# Nanobody edits against an L7Ae-family ribosomal protein

A tyrosine near the C-terminus marked this site on the ribosomal L7Ae/L30e/S12e/Gadd45 family protein of Alicyclobacillus sp. SO9. The starting binder, a 114-residue nanobody, surrounded it with aromatic and aliphatic side chains.

Target sequence: MIGLARKAGKVSVGSTASFAAVTNRSANAGLLAVDAGGNTSKKFRDKCAFYNIPLLEVFSKEELGRACGRNEATLVTVNDPGFAAKLIEYSGEN

Starting nanobody: DVQLQESGGGLVQAGGSLRLSCAASGSIDSFYLMGWWRQAPGKEREFVARITSSGYTRLADSVKGRFTISIDSAENTLALQMNRLKPEDTAVYYCFAFSDRLYWGQGTQVTVSS

All structures and outcomes were model predictions, and experiments might show otherwise. Numbering ran sequentially along each chain, without an antibody scheme.

That tyrosine, the target's Tyr90, lay in a helix against the binder's Trp37, Phe96, Leu102 and Trp104. CDR2 reached the target's Val58, Phe59, Glu63 and Glu93. Each design was made from, and compared with, the best so far, called the reference.

## Design 1: S30N

The complex bearing S30N was predicted to be tighter than the starting one. Neither serine nor asparagine at this CDR1 position held a steady contact with the target. The binder's nearby Tyr32 gained a hydrogen bond to the backbone of the target's Gly3, suggesting an indirect effect through the loop. This design became the reference.

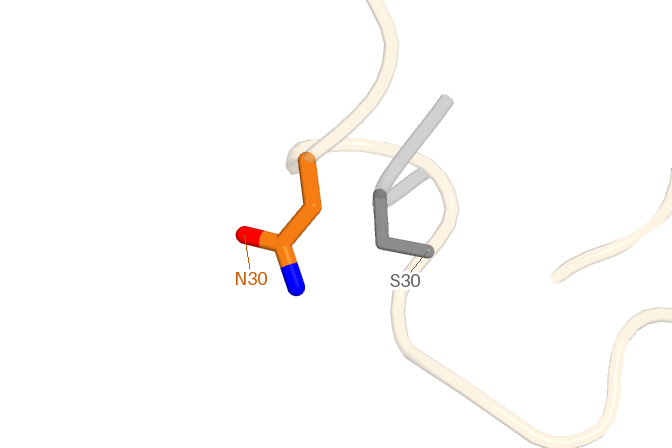
S30N, with no target residue close enough to draw; close-ups show old side chains in gray, new ones in orange and target residues in blue. In every panel, a dashed line is a polar contact in that particular model; some don't hold up in repeat predictions, and the text doesn't count them.

## Design 2: S53D and R58Q

For S53D with R58Q, predicted binding moved sharply downward, and no reliable pose emerged. In CDR2, Ser53 had hydrogen-bonded to the target's Glu63, while Arg58 had bonded to the Gly92 backbone and formed a salt bridge with Glu93. Aspartate would bring like charges together and glutamine would remove the salt bridge, so either could have been responsible.

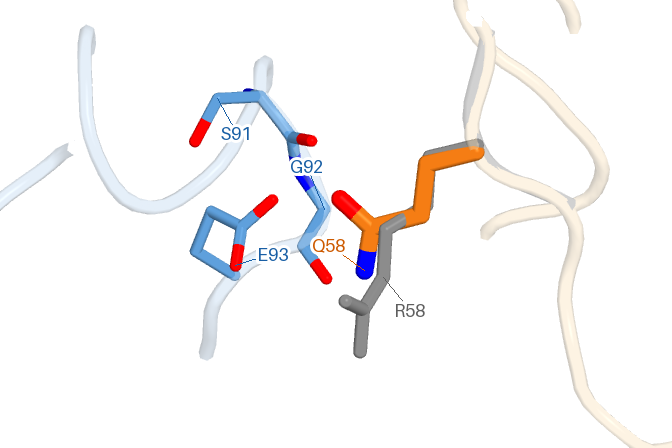
R58Q overlaid on the reference pose, with target Ser91, Gly92 and Glu93.

## Design 3: L33H and R50N

The L33H, R50N variant was predicted to bind far less tightly than the reference, and could not be placed with confidence. Leu33 in CDR1 had rested against the target's Phe59, Tyr90 and Ser91. Arg50 in CDR2 had lain along Val58 and Ser91, hydrogen-bonded to the Ser91 backbone and paired with Glu93. Histidine added polarity and asparagine lacked reach and charge, but their effects were not separated.

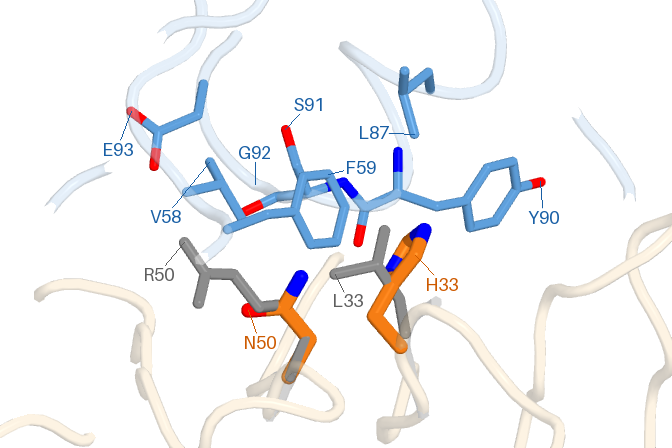
L33H and R50N overlaid on the reference pose, with target residues including Phe59, Tyr90 and Glu93.

## Design 4: R50S

With R50S alone in place, modelled binding fell steeply, leaving no dependable pose. Serine was probably too short to cover the target's Val58 or reach the Ser91 backbone, and it offered Glu93 no countercharge.

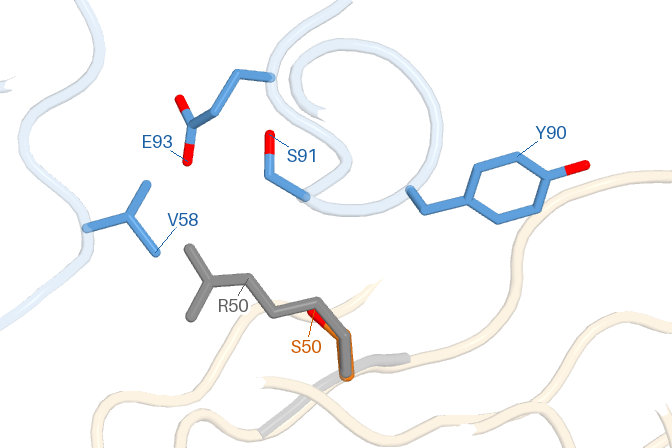
R50S overlaid on the reference pose, with target Val58, Tyr90, Ser91 and Glu93.

## Design 5: Y32K and F96N

After Y32K and F96N, the modelled interface was much less stable and its geometry uncertain. Tyr32 had contacted the target's Gly3, Phe59 and Ala67 and hydrogen-bonded to the Gly3 and Leu4 backbones. Phe96 in CDR3 had leaned on the target's Tyr90. Both edits put polar groups against largely nonpolar surfaces, a plausible cost in either place.

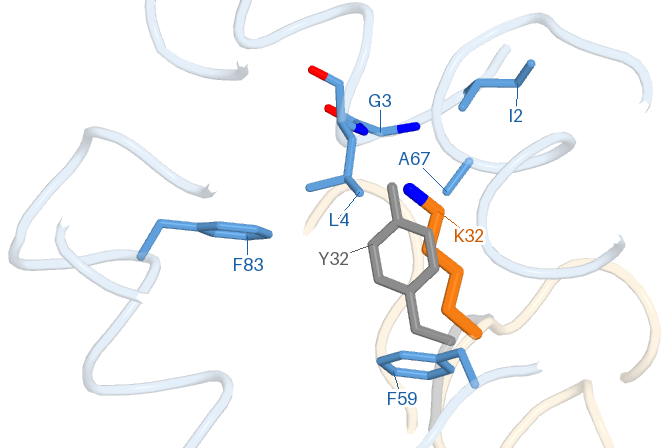
Y32K overlaid on the reference pose, with target residues including Gly3, Leu4 and Phe59.

## Design 6: D100N

Versus the reference, D100N was predicted to bind about equally well. Asp100 in CDR3 had formed a salt bridge with the target's Arg6, whereas asparagine only grazed Gly3, Arg6 and Phe83. That charge pair apparently contributed little, and the edit was not kept.

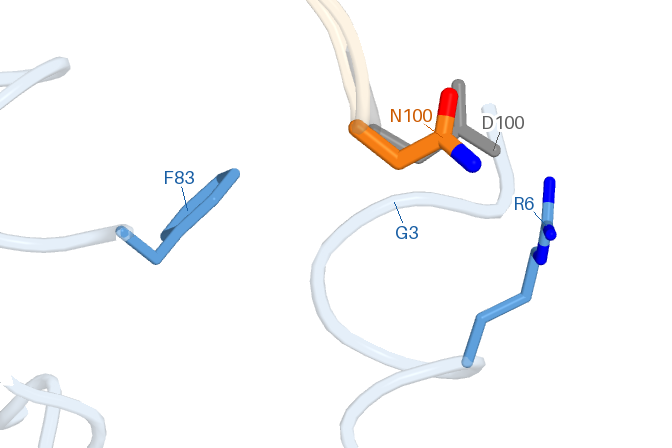
D100N with target Gly3, Arg6 and Phe83.

## Design 7: R50L

The complex bearing R50L was predicted to be far looser, with no trustworthy arrangement of the two chains. Leucine could supply nonpolar bulk, but neither arginine's hydrogen bond to the target's Ser91 nor its salt bridge with Glu93. Bulk alone seemed insufficient.

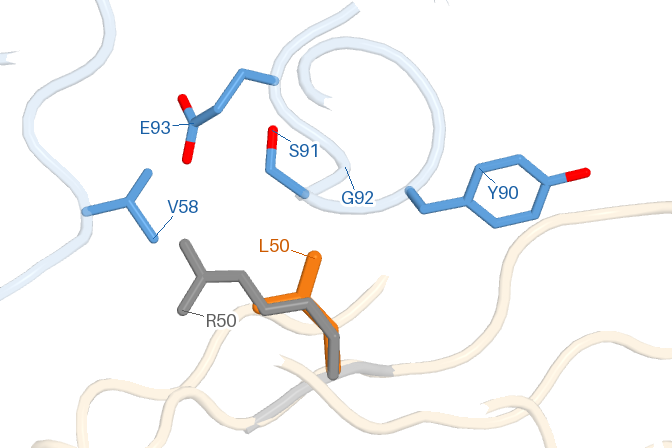
R50L overlaid on the reference pose, with target residues including Val58, Ser91 and Glu93.

## Design 8: F98Y

F98Y sent predicted binding steeply downward. Phe98 in CDR3 had nestled against the target's Phe83, Lys86 and Leu87. The variant adopted a different pose, with tyrosine hydrogen-bonded to the target's Asn28 backbone and touching Pro54, Ala85 and Ile88. The original niche may have had no room or partner for a hydroxyl.

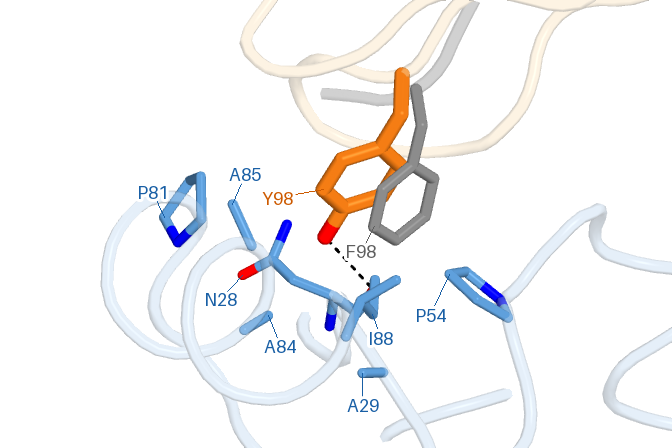
F98Y with the earlier binder overlaid on the new pose, beside target residues including Asn28, Pro54 and Ile88.

## Design 9: S54D and F98L

The S54D, F98L variant was expected to bind much less tightly, and the model found no convincing pose. Ser54 in CDR2 had hydrogen-bonded to the target's Glu63, which aspartate would probably repel. Leucine also removed the binder's aromatic ring beside the target's Phe83. Either change could have accounted for the loss.

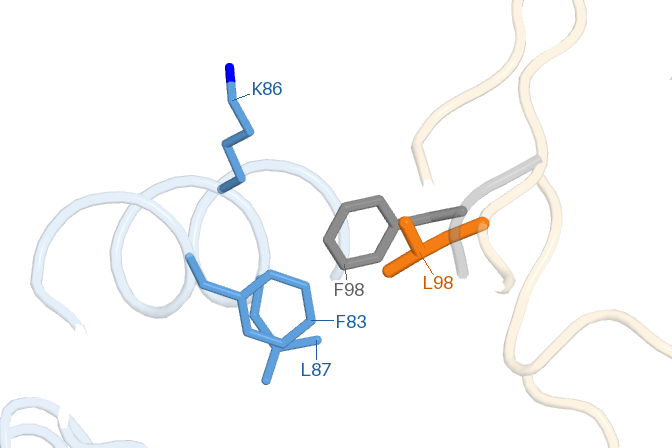
F98L overlaid on the reference pose, with target Phe83, Lys86 and Leu87.

## Design 10: R58E

With R58E in place, computed binding fell heavily and the pose became unreliable. Glutamate could not donate arginine's hydrogen bond to the target's Gly92 backbone, and it would likely turn attraction to Glu93 into repulsion.

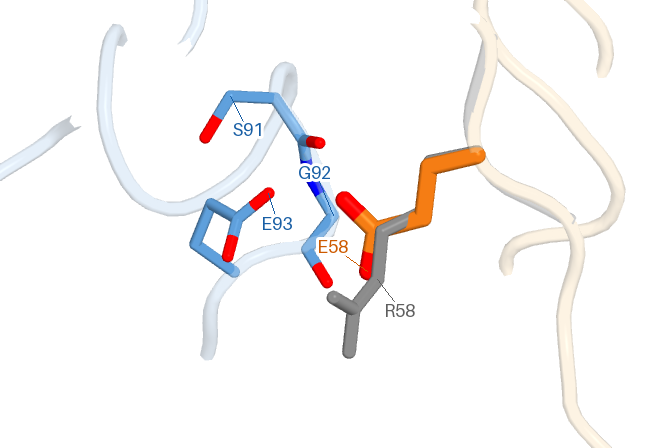
R58E overlaid on the reference pose, with target Ser91, Gly92 and Glu93.

## Design 11: N30S and R101G

The modelled interface after N30S and R101G was about as stable as before. Neither position 30 nor CDR3 position 101 touched the target steadily, before or after, although the binder's Tyr32 stopped resting on the target's Gly3. Restoring serine at no evident cost left the earlier benefit of Asn30 without a firm explanation. The reference was unchanged.

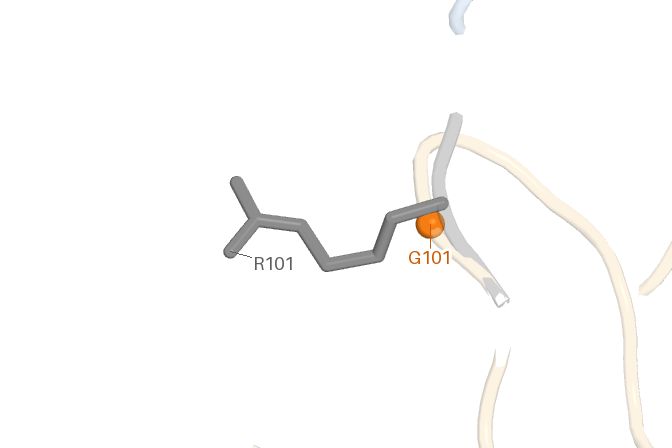
R101G, with no target residue close enough to draw.

## Design 12: Y32S

Versus the reference, Y32S was predicted to bind far worse, without a well-defined pose. Small, polar serine presumably could not replace tyrosine's cover of the target's Gly3, Phe59 and Ala67.

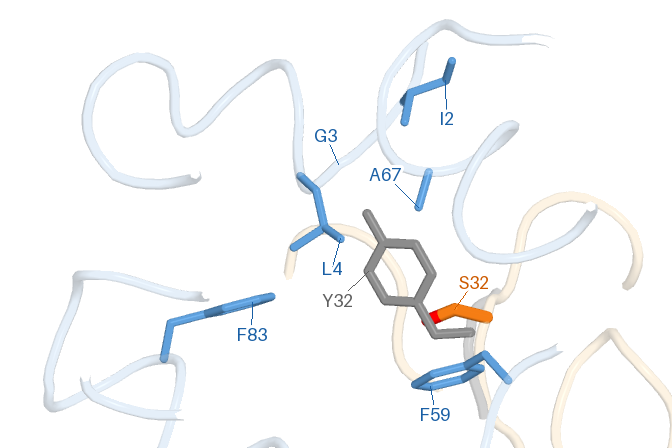
Y32S overlaid on the reference pose, with target residues including Gly3, Phe59 and Ala67.

## Design 13: S54L and L102I

The complex bearing S54L and L102I was predicted to be tighter than the reference. Leu54 gave up serine's side-chain hydrogen bond to the target's Glu63, kept the backbone one and lay against both Glu62 and Glu63, probably along their nonpolar stems. In CDR3, Ile102 met the target's Tyr90 as leucine had, and the binder's Phe98 gained contact with that ring. Both edits were carried forward, their separate contributions unknown.

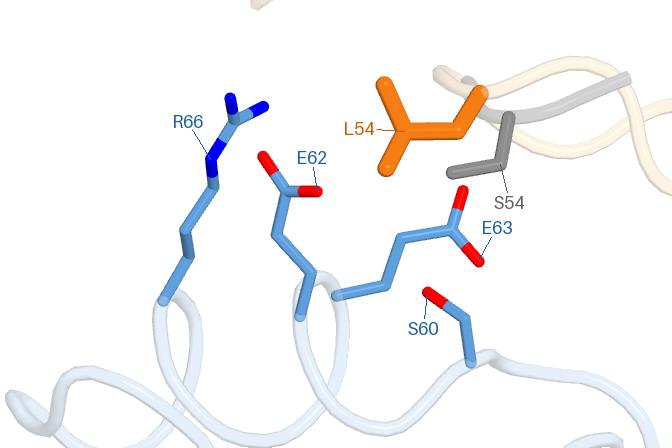
S54L with target Ser60, Glu62, Glu63 and Arg66.

## Design 14: S53R and L54S

For S53R with L54S, predicted binding moved downward. Arg53 kept its backbone hydrogen bond to the target's Glu63 but lost the side-chain one and approached the like-charged Arg66. Ser54 regained its side-chain bond to Glu63 but left Glu62, and the binder's Phe98 lost contact with the target's Tyr90. Repulsion, reduced packing or both may have contributed, and the pair was dropped.

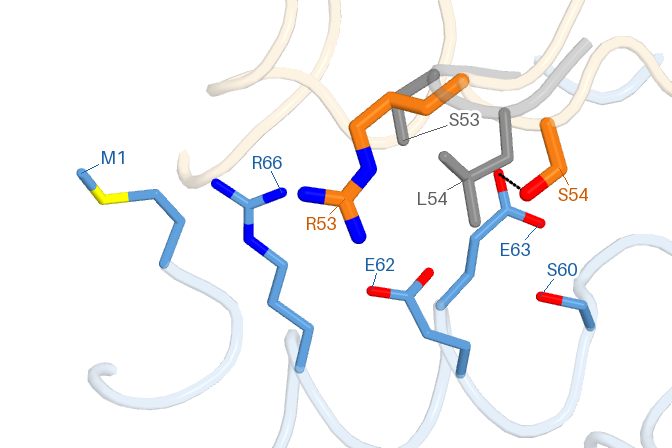
L54S and S53R with target residues including Glu62, Glu63 and Arg66.

## Design 15: R50K and I102N

The R50K, I102N variant was predicted to bind far less tightly, and its placement was uncertain. Lysine preserved the charge but perhaps could not engage the target's Ser91 backbone and Glu93 together, as arginine had. Asparagine replaced a hydrophobic neighbor of the target's Tyr90, so the loss could not be assigned to lysine alone.

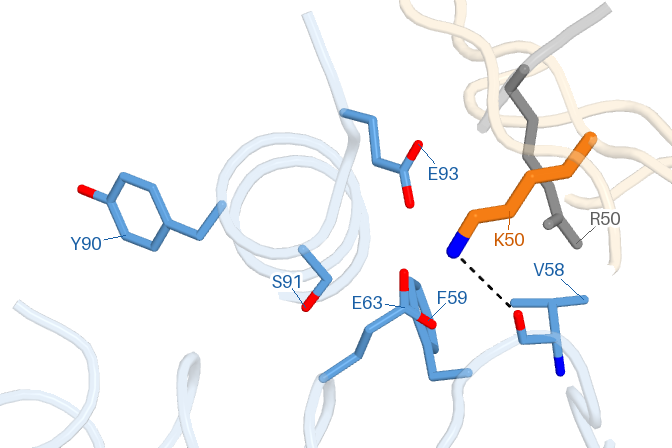
R50K with target residues including Val58, Ser91 and Glu93.

## Design 16: Y32L and I102V

With Y32L and I102V in place, predicted binding rose. Tyr32 had touched the target's Met1, Phe59 and Phe83 and hydrogen-bonded to the Leu4 backbone; leucine retained only Phe59. Val102 stayed against the target's Tyr90. These contacts did not explain the gain, though the contrast with serine and lysine suggested that position 32 needed hydrophobic bulk more than a hydrogen bond. The pair entered the reference.

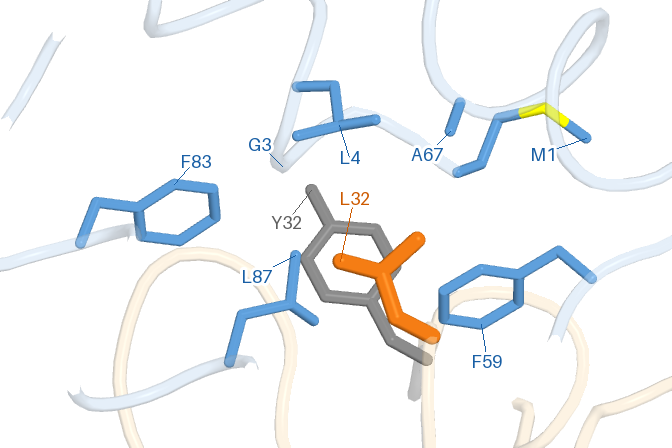
Y32L with target residues including Met1, Leu4, Phe59 and Phe83.

## Design 17: R101E

After R101E, the modelled interface was about as stable as before. Neither side chain engaged the target steadily, which probably explained why charge reversal was tolerated. The binder's Asn30 gained a hydrogen bond to the target's Met1 backbone without evident benefit, and the edit was not retained.

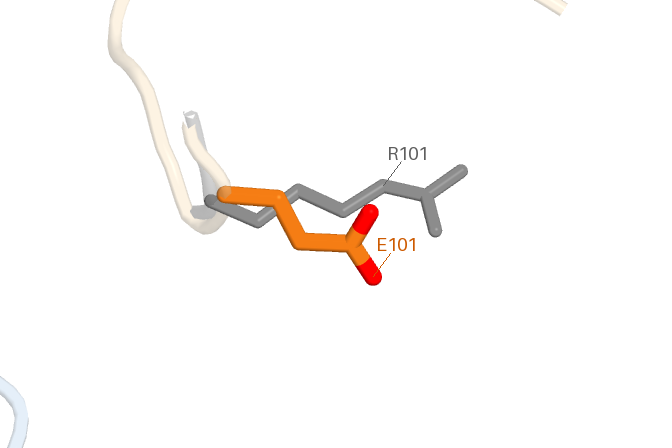
R101E, with no target residue near enough to show.

## Design 18: R58K

Versus the reference, R58K was predicted to bind about equally well. Lysine only brushed the target's Ser91, Gly92 and Glu93, losing arginine's hydrogen bond and salt bridge. Given the results with glutamate and glutamine, a nearby positive charge may have mattered more than those exact bonds. Arg58 was kept.

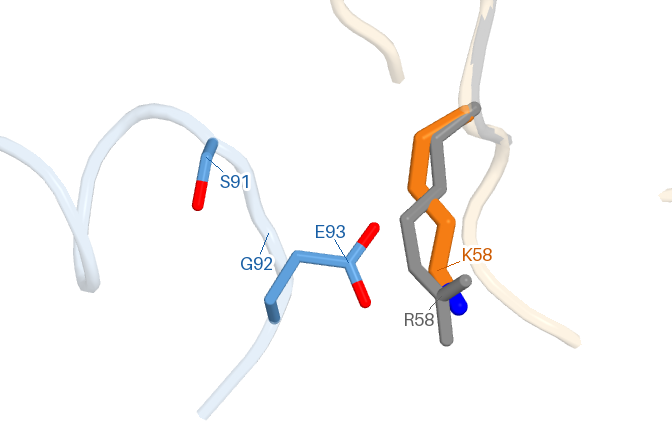
R58K with target Ser91, Gly92 and Glu93.

## The final design and the target's preferences

Design 16 was the best overall, carrying S30N, Y32L, S54L and L102V relative to the start. It was predicted to bind far better than the starting nanobody, with a confidently modelled interface.

Final sequence: DVQLQESGGGLVQAGGSLRLSCAASGSIDNFLLMGWWRQAPGKEREFVARITSLGYTRLADSVKGRFTISIDSAENTLALQMNRLKPEDTAVYYCFAFSDRVYWGQGTQVTVSS

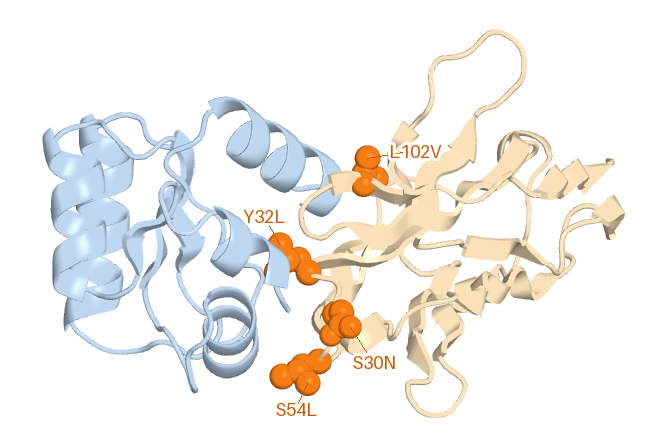
The final complex, with the target pale blue, the binder pale orange and side chains differing from the start as orange spheres.

The predictions favored a hydrophobic enclosure for the target's Tyr90, formed by the binder's Leu33, Trp37, Phe96, Phe98, Trp104 and an aliphatic residue at 102. They preferred phenylalanine to tyrosine at binder position 98, and leucine or tyrosine at 32, against the target's Phe59. Designs with polar replacements in these patches fared poorly, although most carried a second edit.

Near the target's Glu93, the predictions favored arginine at binder position 50 and either arginine or lysine at 58. Around the target's Glu63, they favored hydrogen bonding from Thr52 and Ser53, with leucine at 54. Binder positions 100 and 101 appeared permissive. The changes to avoid were loss of Arg50, an acid at 58 and, less certainly, acids at 53 or 54 or an arginine at 53 beside the target's Arg66.